Client: What surface does the binder cover? The target is a response regulator from the Alteromonas/Salinimonas group, and the design is a 93-residue minibinder.

Target: MSFTVLVCDDSAIARKMAIRSLPAALQNNVVQAADGQQALSILSAQRIDLLLLDLTMPVLDGVGVLESIRQHMHEVFVLVISGDIQPHMQQKIRQFNVLGFLPKPVCTTRMSYTLSQYGLY

Starting binder: MSAEERILEGIRRLPEELARFYEQLIEMLVRRLARGASGESREVIARYAEPLARVLGISLSPEEIAAAFLREYRRSGLSPREFAEAFVAAARR

Modelled complex:
């Protein structure tokens, strides 16, 4: 019935910007995590439909989150958000079932276009 | 055209780089629907069939798309993963 988004980034400003970039209909049901470990705890405790995942974080980074999602077979769609992603990291991320990536800064136009391509908006 | 043929044509028009996403939606849709839990069907359709309905742009409802996939899955004798991969591959021929 509801579509729940988890935003995982160690920057509070980045999380706020990512939330604001979402279509308005999706902004009402958002959960936040400040690191990968918090994100995994949330994924284990409740249904999350879409994870907006930063790669560079303390405690457990974004690649560590992706490894755990695959290992535990979590049913969640993942969209990676990154400020500086090189080709070899993009190839590494493709080994996981991610929708794709968005470069920082995240804007409404790019977010909406990406989500619409996947039928999530 | 049959519902299945409409779905195949719709998938053919979608970006090829998103094929793994469509496979994931189809796999989970048939896996969850084949378990037969009556209380889960609406949630499963909303999670996996509604995105397909939106991207395909065809005149089928999410319920009709789900029914078509389940019917074809049951005829196939394949696992959900094998079925999804085969269905998307068939659309690409």
């Amino acid at each position: 019935m509801s579509f729940t988004v988890l935003v995982c980034d160690d920057s509070a400003i980045a999380r706020k910007m990512a939330i604001r970039s979402l279509p308005a209909a999706l902004q009402n049901n958002v959960v936040q995590a400040a690191d990968g470990q918090q994100a995994l705890s949330i994924l284990s405790a409740q249904r999350i439909d879409l994870l907006l995942l930063d790669l560079t974080m303390p405690v457990l980074d974004g690649v560590g989150v992706l490894e755990s999602i695959r290992q535990h077979m979590h049913e969640v769609f993942v969209l990676v958000i990154s400020g500086d992603i090189q080709p070899h990291m993009q190839q590494k991320i493709r080994q996981f079932n991610v929708l794709g990536f968005l470069p920082k800064p995240v804007c409404t136009t790019r977010m909406s276009y990406t989500l619409s391509q996947y039928g999530l908006y | 055209m049959s519902a299945e043929e409409r779905i195949l044509e719709g998938i053919r028009r979608l970006p090829e780089e998103l094929a793994r996403f469509y496979e994931q939606l189809i796999e989970m849709l048939v896996r969850r629907l084949a378990r037969g839990a009556s209380g889960e069907s609406r949630e499963v359709i909303a999670r996996y069939a509604e995105p397909l309905a939106r991207v395909l742009g065809i005149s089928l409802s999410p319920e009709e798309i789900a029914a078509a996939f389940l019917r074809e899955y049951r005829r196939s004798g394949l696992s959900p993963r094998e079925f999804a991969e085969a269905f998307v591959a068939a659309a690409r021929r």

Consultant: Its second and third helices cover a hydrophobic patch formed by the target's F77, L99, Y118 and L120, bordered by charged R47, D49 and E75. All structures and binding outcomes here are computed, not measured. Each mutant is compared with the template, the best design so far.

Client: How does R20->I + L25->F + R54->F fare?

Consultant: It is a poorer predicted binder, with no reliable placement. In the template, binder R20 grazes target N97, L25 rests on F77, and R54 hydrogen-bonds to the backbone of G119. Phenylalanine cannot make that bond, but any of the mutations could be responsible.

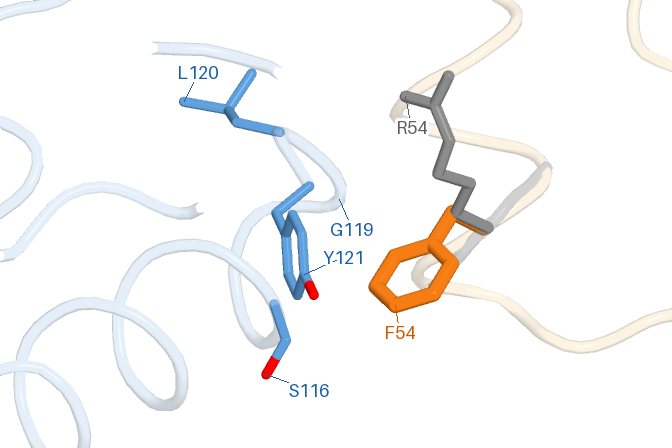
R54->F overlaid on the template's pose near target G119 and L120, with the old side chain gray, the new orange and the target blue. Only one of the repeated predictions is pictured each time, with dashes for its possible hydrogen bonds; a bond that most other predictions lack is treated as absent in the text.

Client: And L25->F alone?

Consultant: Also a poorer predicted binder, without a dependable pose. Leucine in the second helix meets target F77, where a rigid ring may be too bulky.

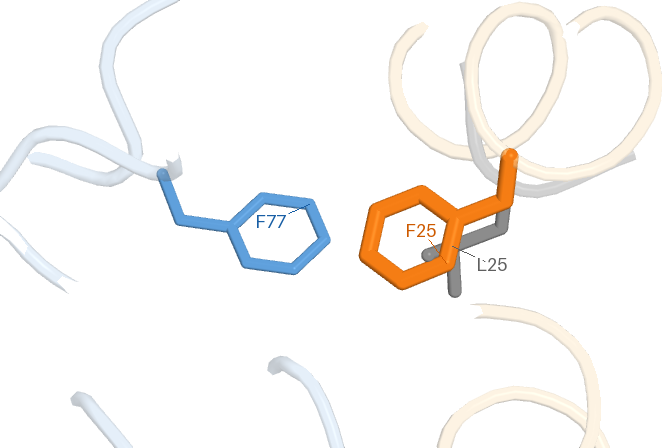
L25->F beside target F77.

Client: What about P51->I?

Consultant: That gives a better predicted binder and becomes the template. Isoleucine touches target G119 and L120, as proline did, but restores a backbone NH that may steady the third helix. Binder M28 gains contact with target F77, although binder R47 loses its salt bridge to E75.

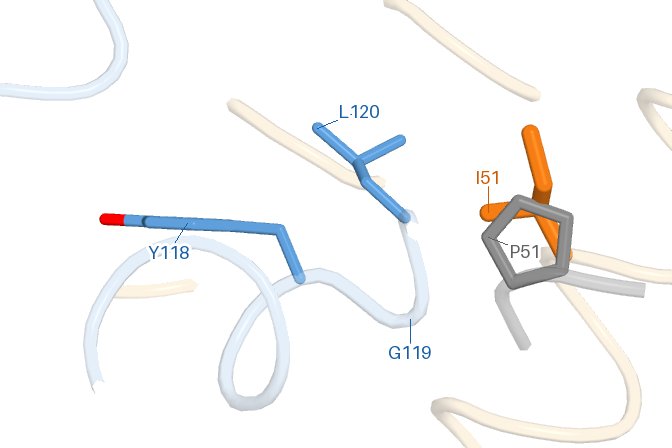
P51->I near target Y118, G119 and L120.

Client: E4->R + F21->H + I58->V?

Consultant: The mutant is a poorer predicted binder, and its position is uncertain. Binder F21 sits against target F77, L99 and Y118, while E4 and I58 make no lasting contact. The cause cannot be singled out.

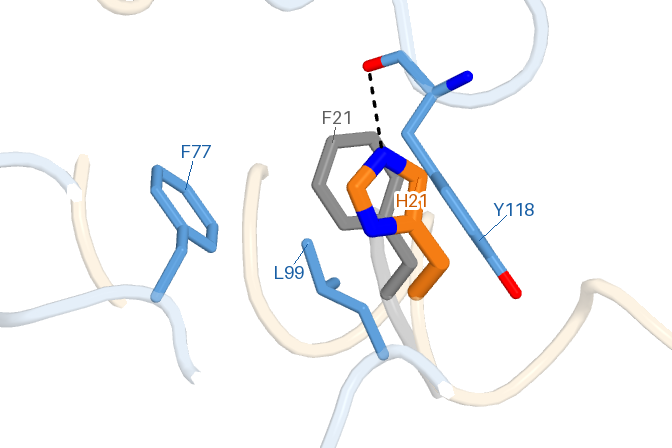
F21->H among target F77, L99 and Y118.

Client: How about E27->P + R32->T + R54->D?

Consultant: A far poorer predicted binder, with no trustworthy pose. It removes the arginines that bond to target E75 and G119, and puts proline inside the second helix, which could distort it.

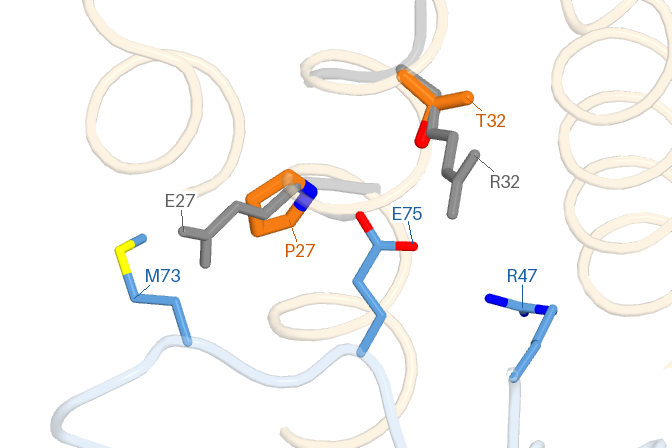
R32->T and E27->P overlaid on the template's pose near target R47, M73 and E75.

Client: What does F21->Y do?

Consultant: It makes a poorer predicted binder. Tyrosine keeps the contacts with target F77, L99 and Y118 and adds a hydrogen bond to Y118's backbone. However, binder Y48 loses its bonds to target R47 and E75, so the longer side chain may shift the interface.

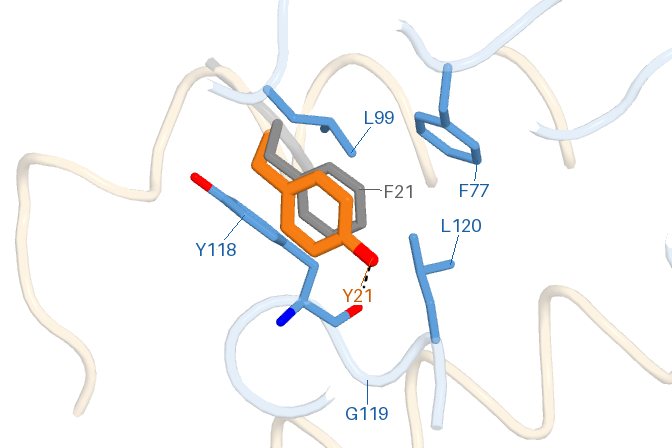
F21->Y near target F77, L99 and Y118.

Client: M28->I + R32->W + R54->H?

Consultant: This one is a far poorer predicted binder and finds no convincing placement. Binder M28 lies across target E75 and F77, R32 pairs with E75, and R54 bonds to G119, so several attachments change together.

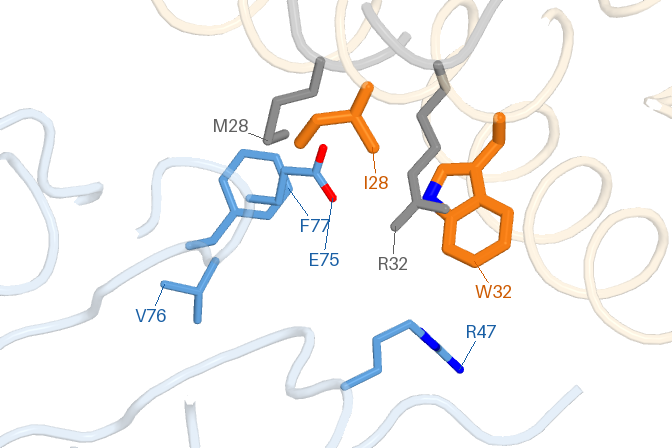
M28->I and R32->W near target R47, E75 and F77.

Client: And M28->L?

Consultant: Again a far poorer predicted binder, with an uncertain pose. Leucine is similarly hydrophobic, which suggests that fitting against target E75 and F77 depends on methionine's flexible, unbranched chain.

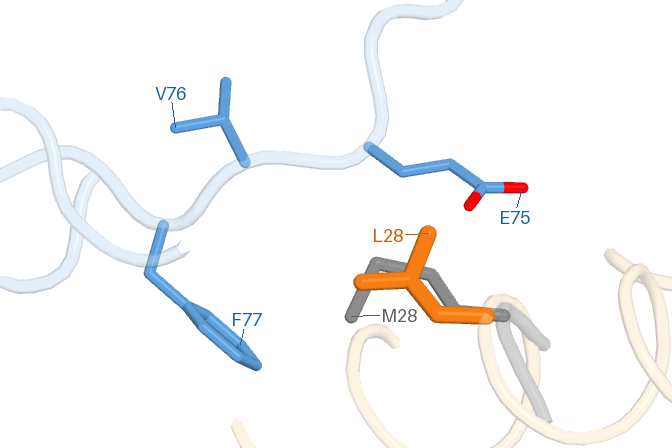
M28->L beside target E75, V76 and F77.

Client: What of F21->Y + R32->Y + Y48->Q?

Consultant: The result is a far poorer predicted binder, not reliably docked. F21->Y was already unfavorable. Replacing binder R32 and Y48, both partners of target E75, plausibly adds to the cost.

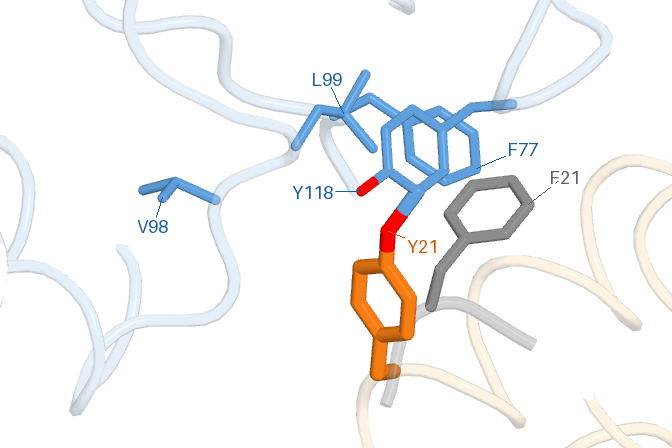
F21->Y among target F77, V98, L99 and Y118.

Client: R20->A + R32->I + R54->Y?

Consultant: It is a far poorer predicted binder, lacking a credible pose. The template's arginines make polar contacts with target N97, E75 and G119 respectively. All are replaced at once, so their contributions cannot be separated.

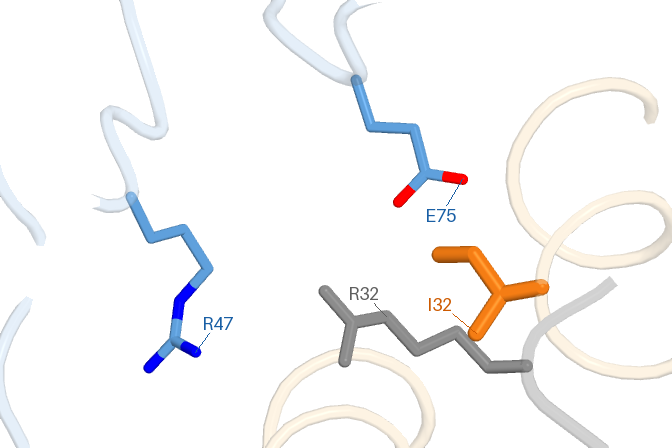
R32->I near target R47 and E75.

Client: How does E43->Y compare?

Consultant: It comes out a poorer predicted binder. Either side chain touches target M1 from the third helix, so the contacts do not explain the drop.

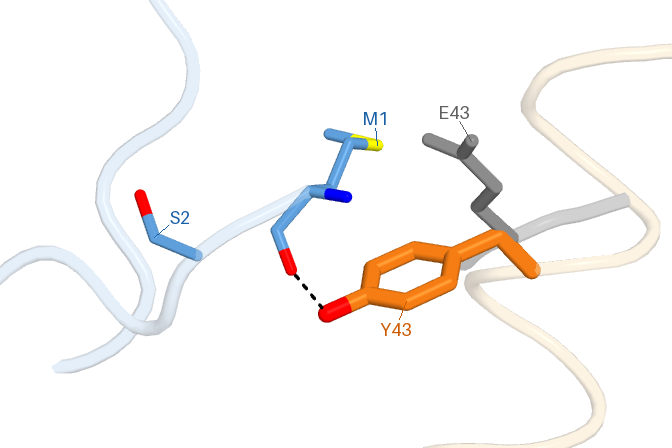
E43->Y beside target M1 and S2.

Client: F21->I?

Consultant: A far poorer predicted binder, whose placement is doubtful. The space between target F77, L99 and Y118 probably suits a flat ring more than a branched aliphatic chain.

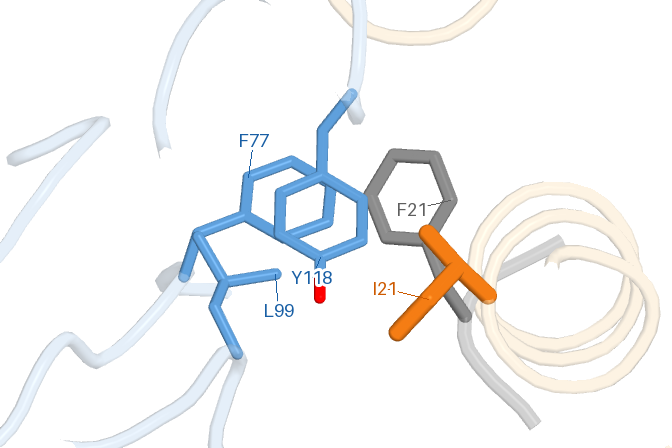
F21->I among target F77, L99 and Y118.

Client: What happens with F21->H + Y22->M + P62->S?

Consultant: This is a far better predicted binder and the new template. Histidine keeps a ring against target F77, L99 and Y118 and hydrogen-bonds to Y118's backbone. Unlike with tyrosine, binder Y48 keeps its bonds, perhaps because histidine is smaller. Binder positions 22 and 62 have no steady target contact before or after. Still, F21->H also appeared in a poorer mutant, so the credit belongs to the combination.

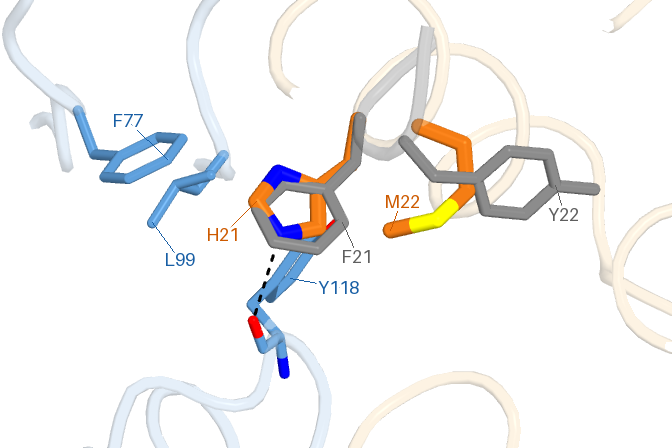
F21->H and Y22->M near target F77, L99 and Y118.

Client: And L18->Q?

Consultant: That is a poorer predicted binder. Leucine in the second helix leans on target Q117 and Y118. Glutamine still touches Y118 and bonds to Q117's backbone, but binder V44 and R47 lose contacts with target M1. A nonpolar side chain seems to suit this spot.

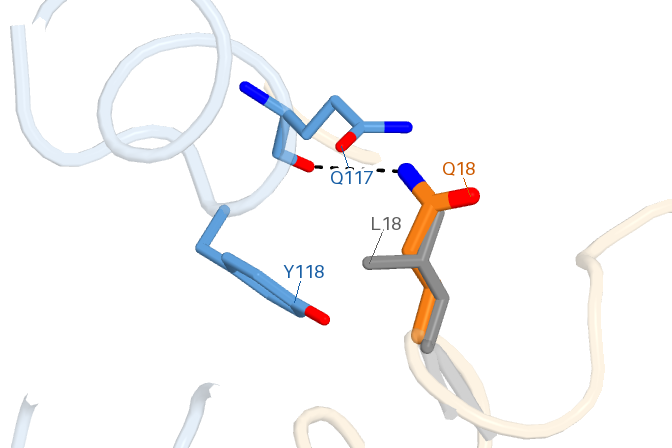
L18->Q beside target Q117 and Y118.

Client: I58->V by itself?

Consultant: It is about as good a predicted binder, and the template stays. Neither side chain in this loop holds onto the target. Binder L18 loses contact with Q117, and Q24 its bond to V76, at no evident cost.

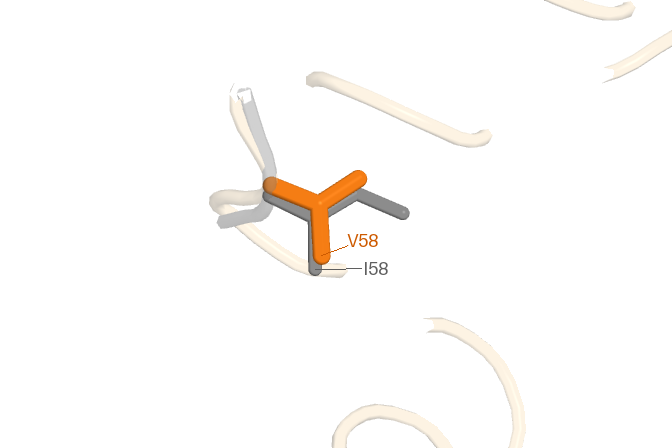
I58->V, with no target residue close enough to draw.

Client: How about E27->H + Y48->H + R54->K?

Consultant: They yield a far poorer predicted binder. Binder position 27 still only brushes target M73. H48 loses tyrosine's hydrogen bonds to target R47 and E75, while K54 touches G119 without bonding to its backbone. Those losses are likely causes, though neither is isolated.

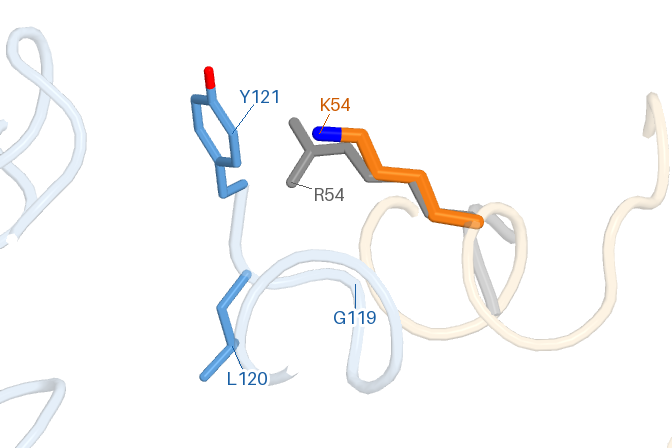
R54->K near target G119, L120 and Y121.

Client: R31->D + R35->Y + R54->H?

Consultant: The mutant is a far poorer predicted binder, with no settled pose. Binder R31 touches target M73, R35 forms a salt bridge with E75, and R54 bonds to G119. Trading positive charge for negative near E75 may contribute.

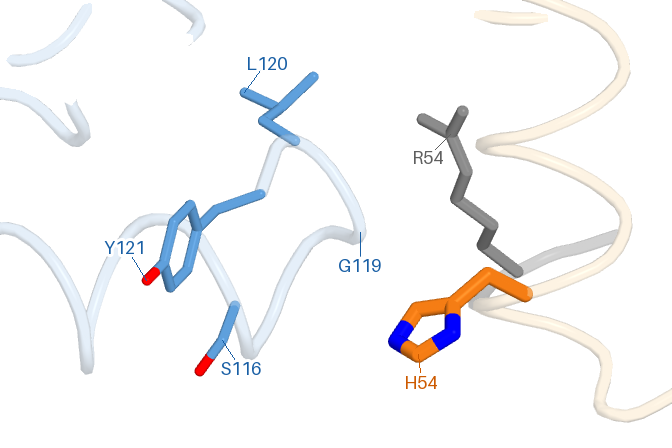
R54->H near target S116, G119, L120 and Y121.

Client: And E4->R alone?

Consultant: It is a better predicted binder and becomes the template. This position in the first helix has no steady target contact either way, and binder L18 loses its contact with Q117, so the contacts leave the gain unexplained.

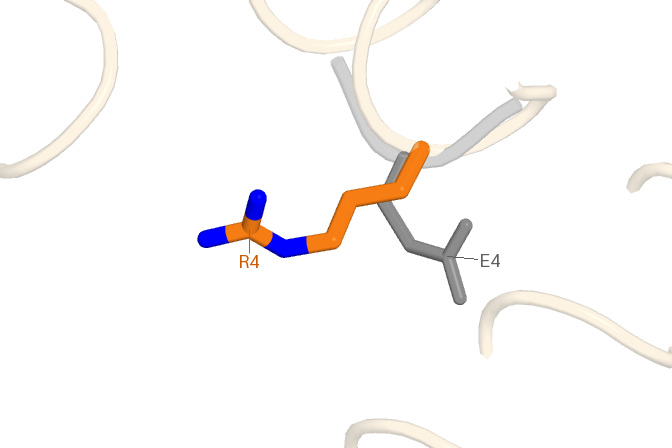
E4->R, with no target residue near enough to draw.

Client: Which design is best overall?

Consultant: The one carrying E4->R + F21->H + Y22->M + P51->I + P62->S. It is a far better predicted binder than the start, with a confidently modelled interface.

Final binder: MSARERILEGIRRLPEELARHMEQLIEMLVRRLARGASGESREVIARYAEILARVLGISLSSEEIAAAFLREYRRSGLSPREFAEAFVAAARR

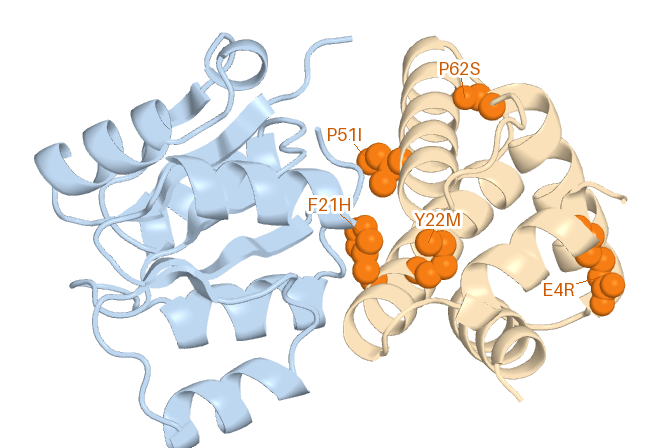
The final complex, with the target pale blue, the binder pale orange and side chains that differ from the start as orange spheres.

Client: So what does this target want?

Consultant: The predictions favor a closely fitted hydrophobic center. That means a compact ring at binder position 21 against target F77, L99 and Y118, with histidine in the best combination. They also favor leucine at 18 and 25, flexible methionine at 28, and isoleucine at 51 against F77, G119 and L120.

Around that center, the best design keeps binder R32 and Y48 bonding to target E75, R47 paired with target D49, and R54 bonding to G119's backbone. Support for these is weaker, since none was changed alone.

The predictions argue against extra bulk at 25, branching at 21 or 28, and tyrosine at 21 or 43. They also discourage adding a hydrogen bond at the expense of other contacts, as with glutamine at 18.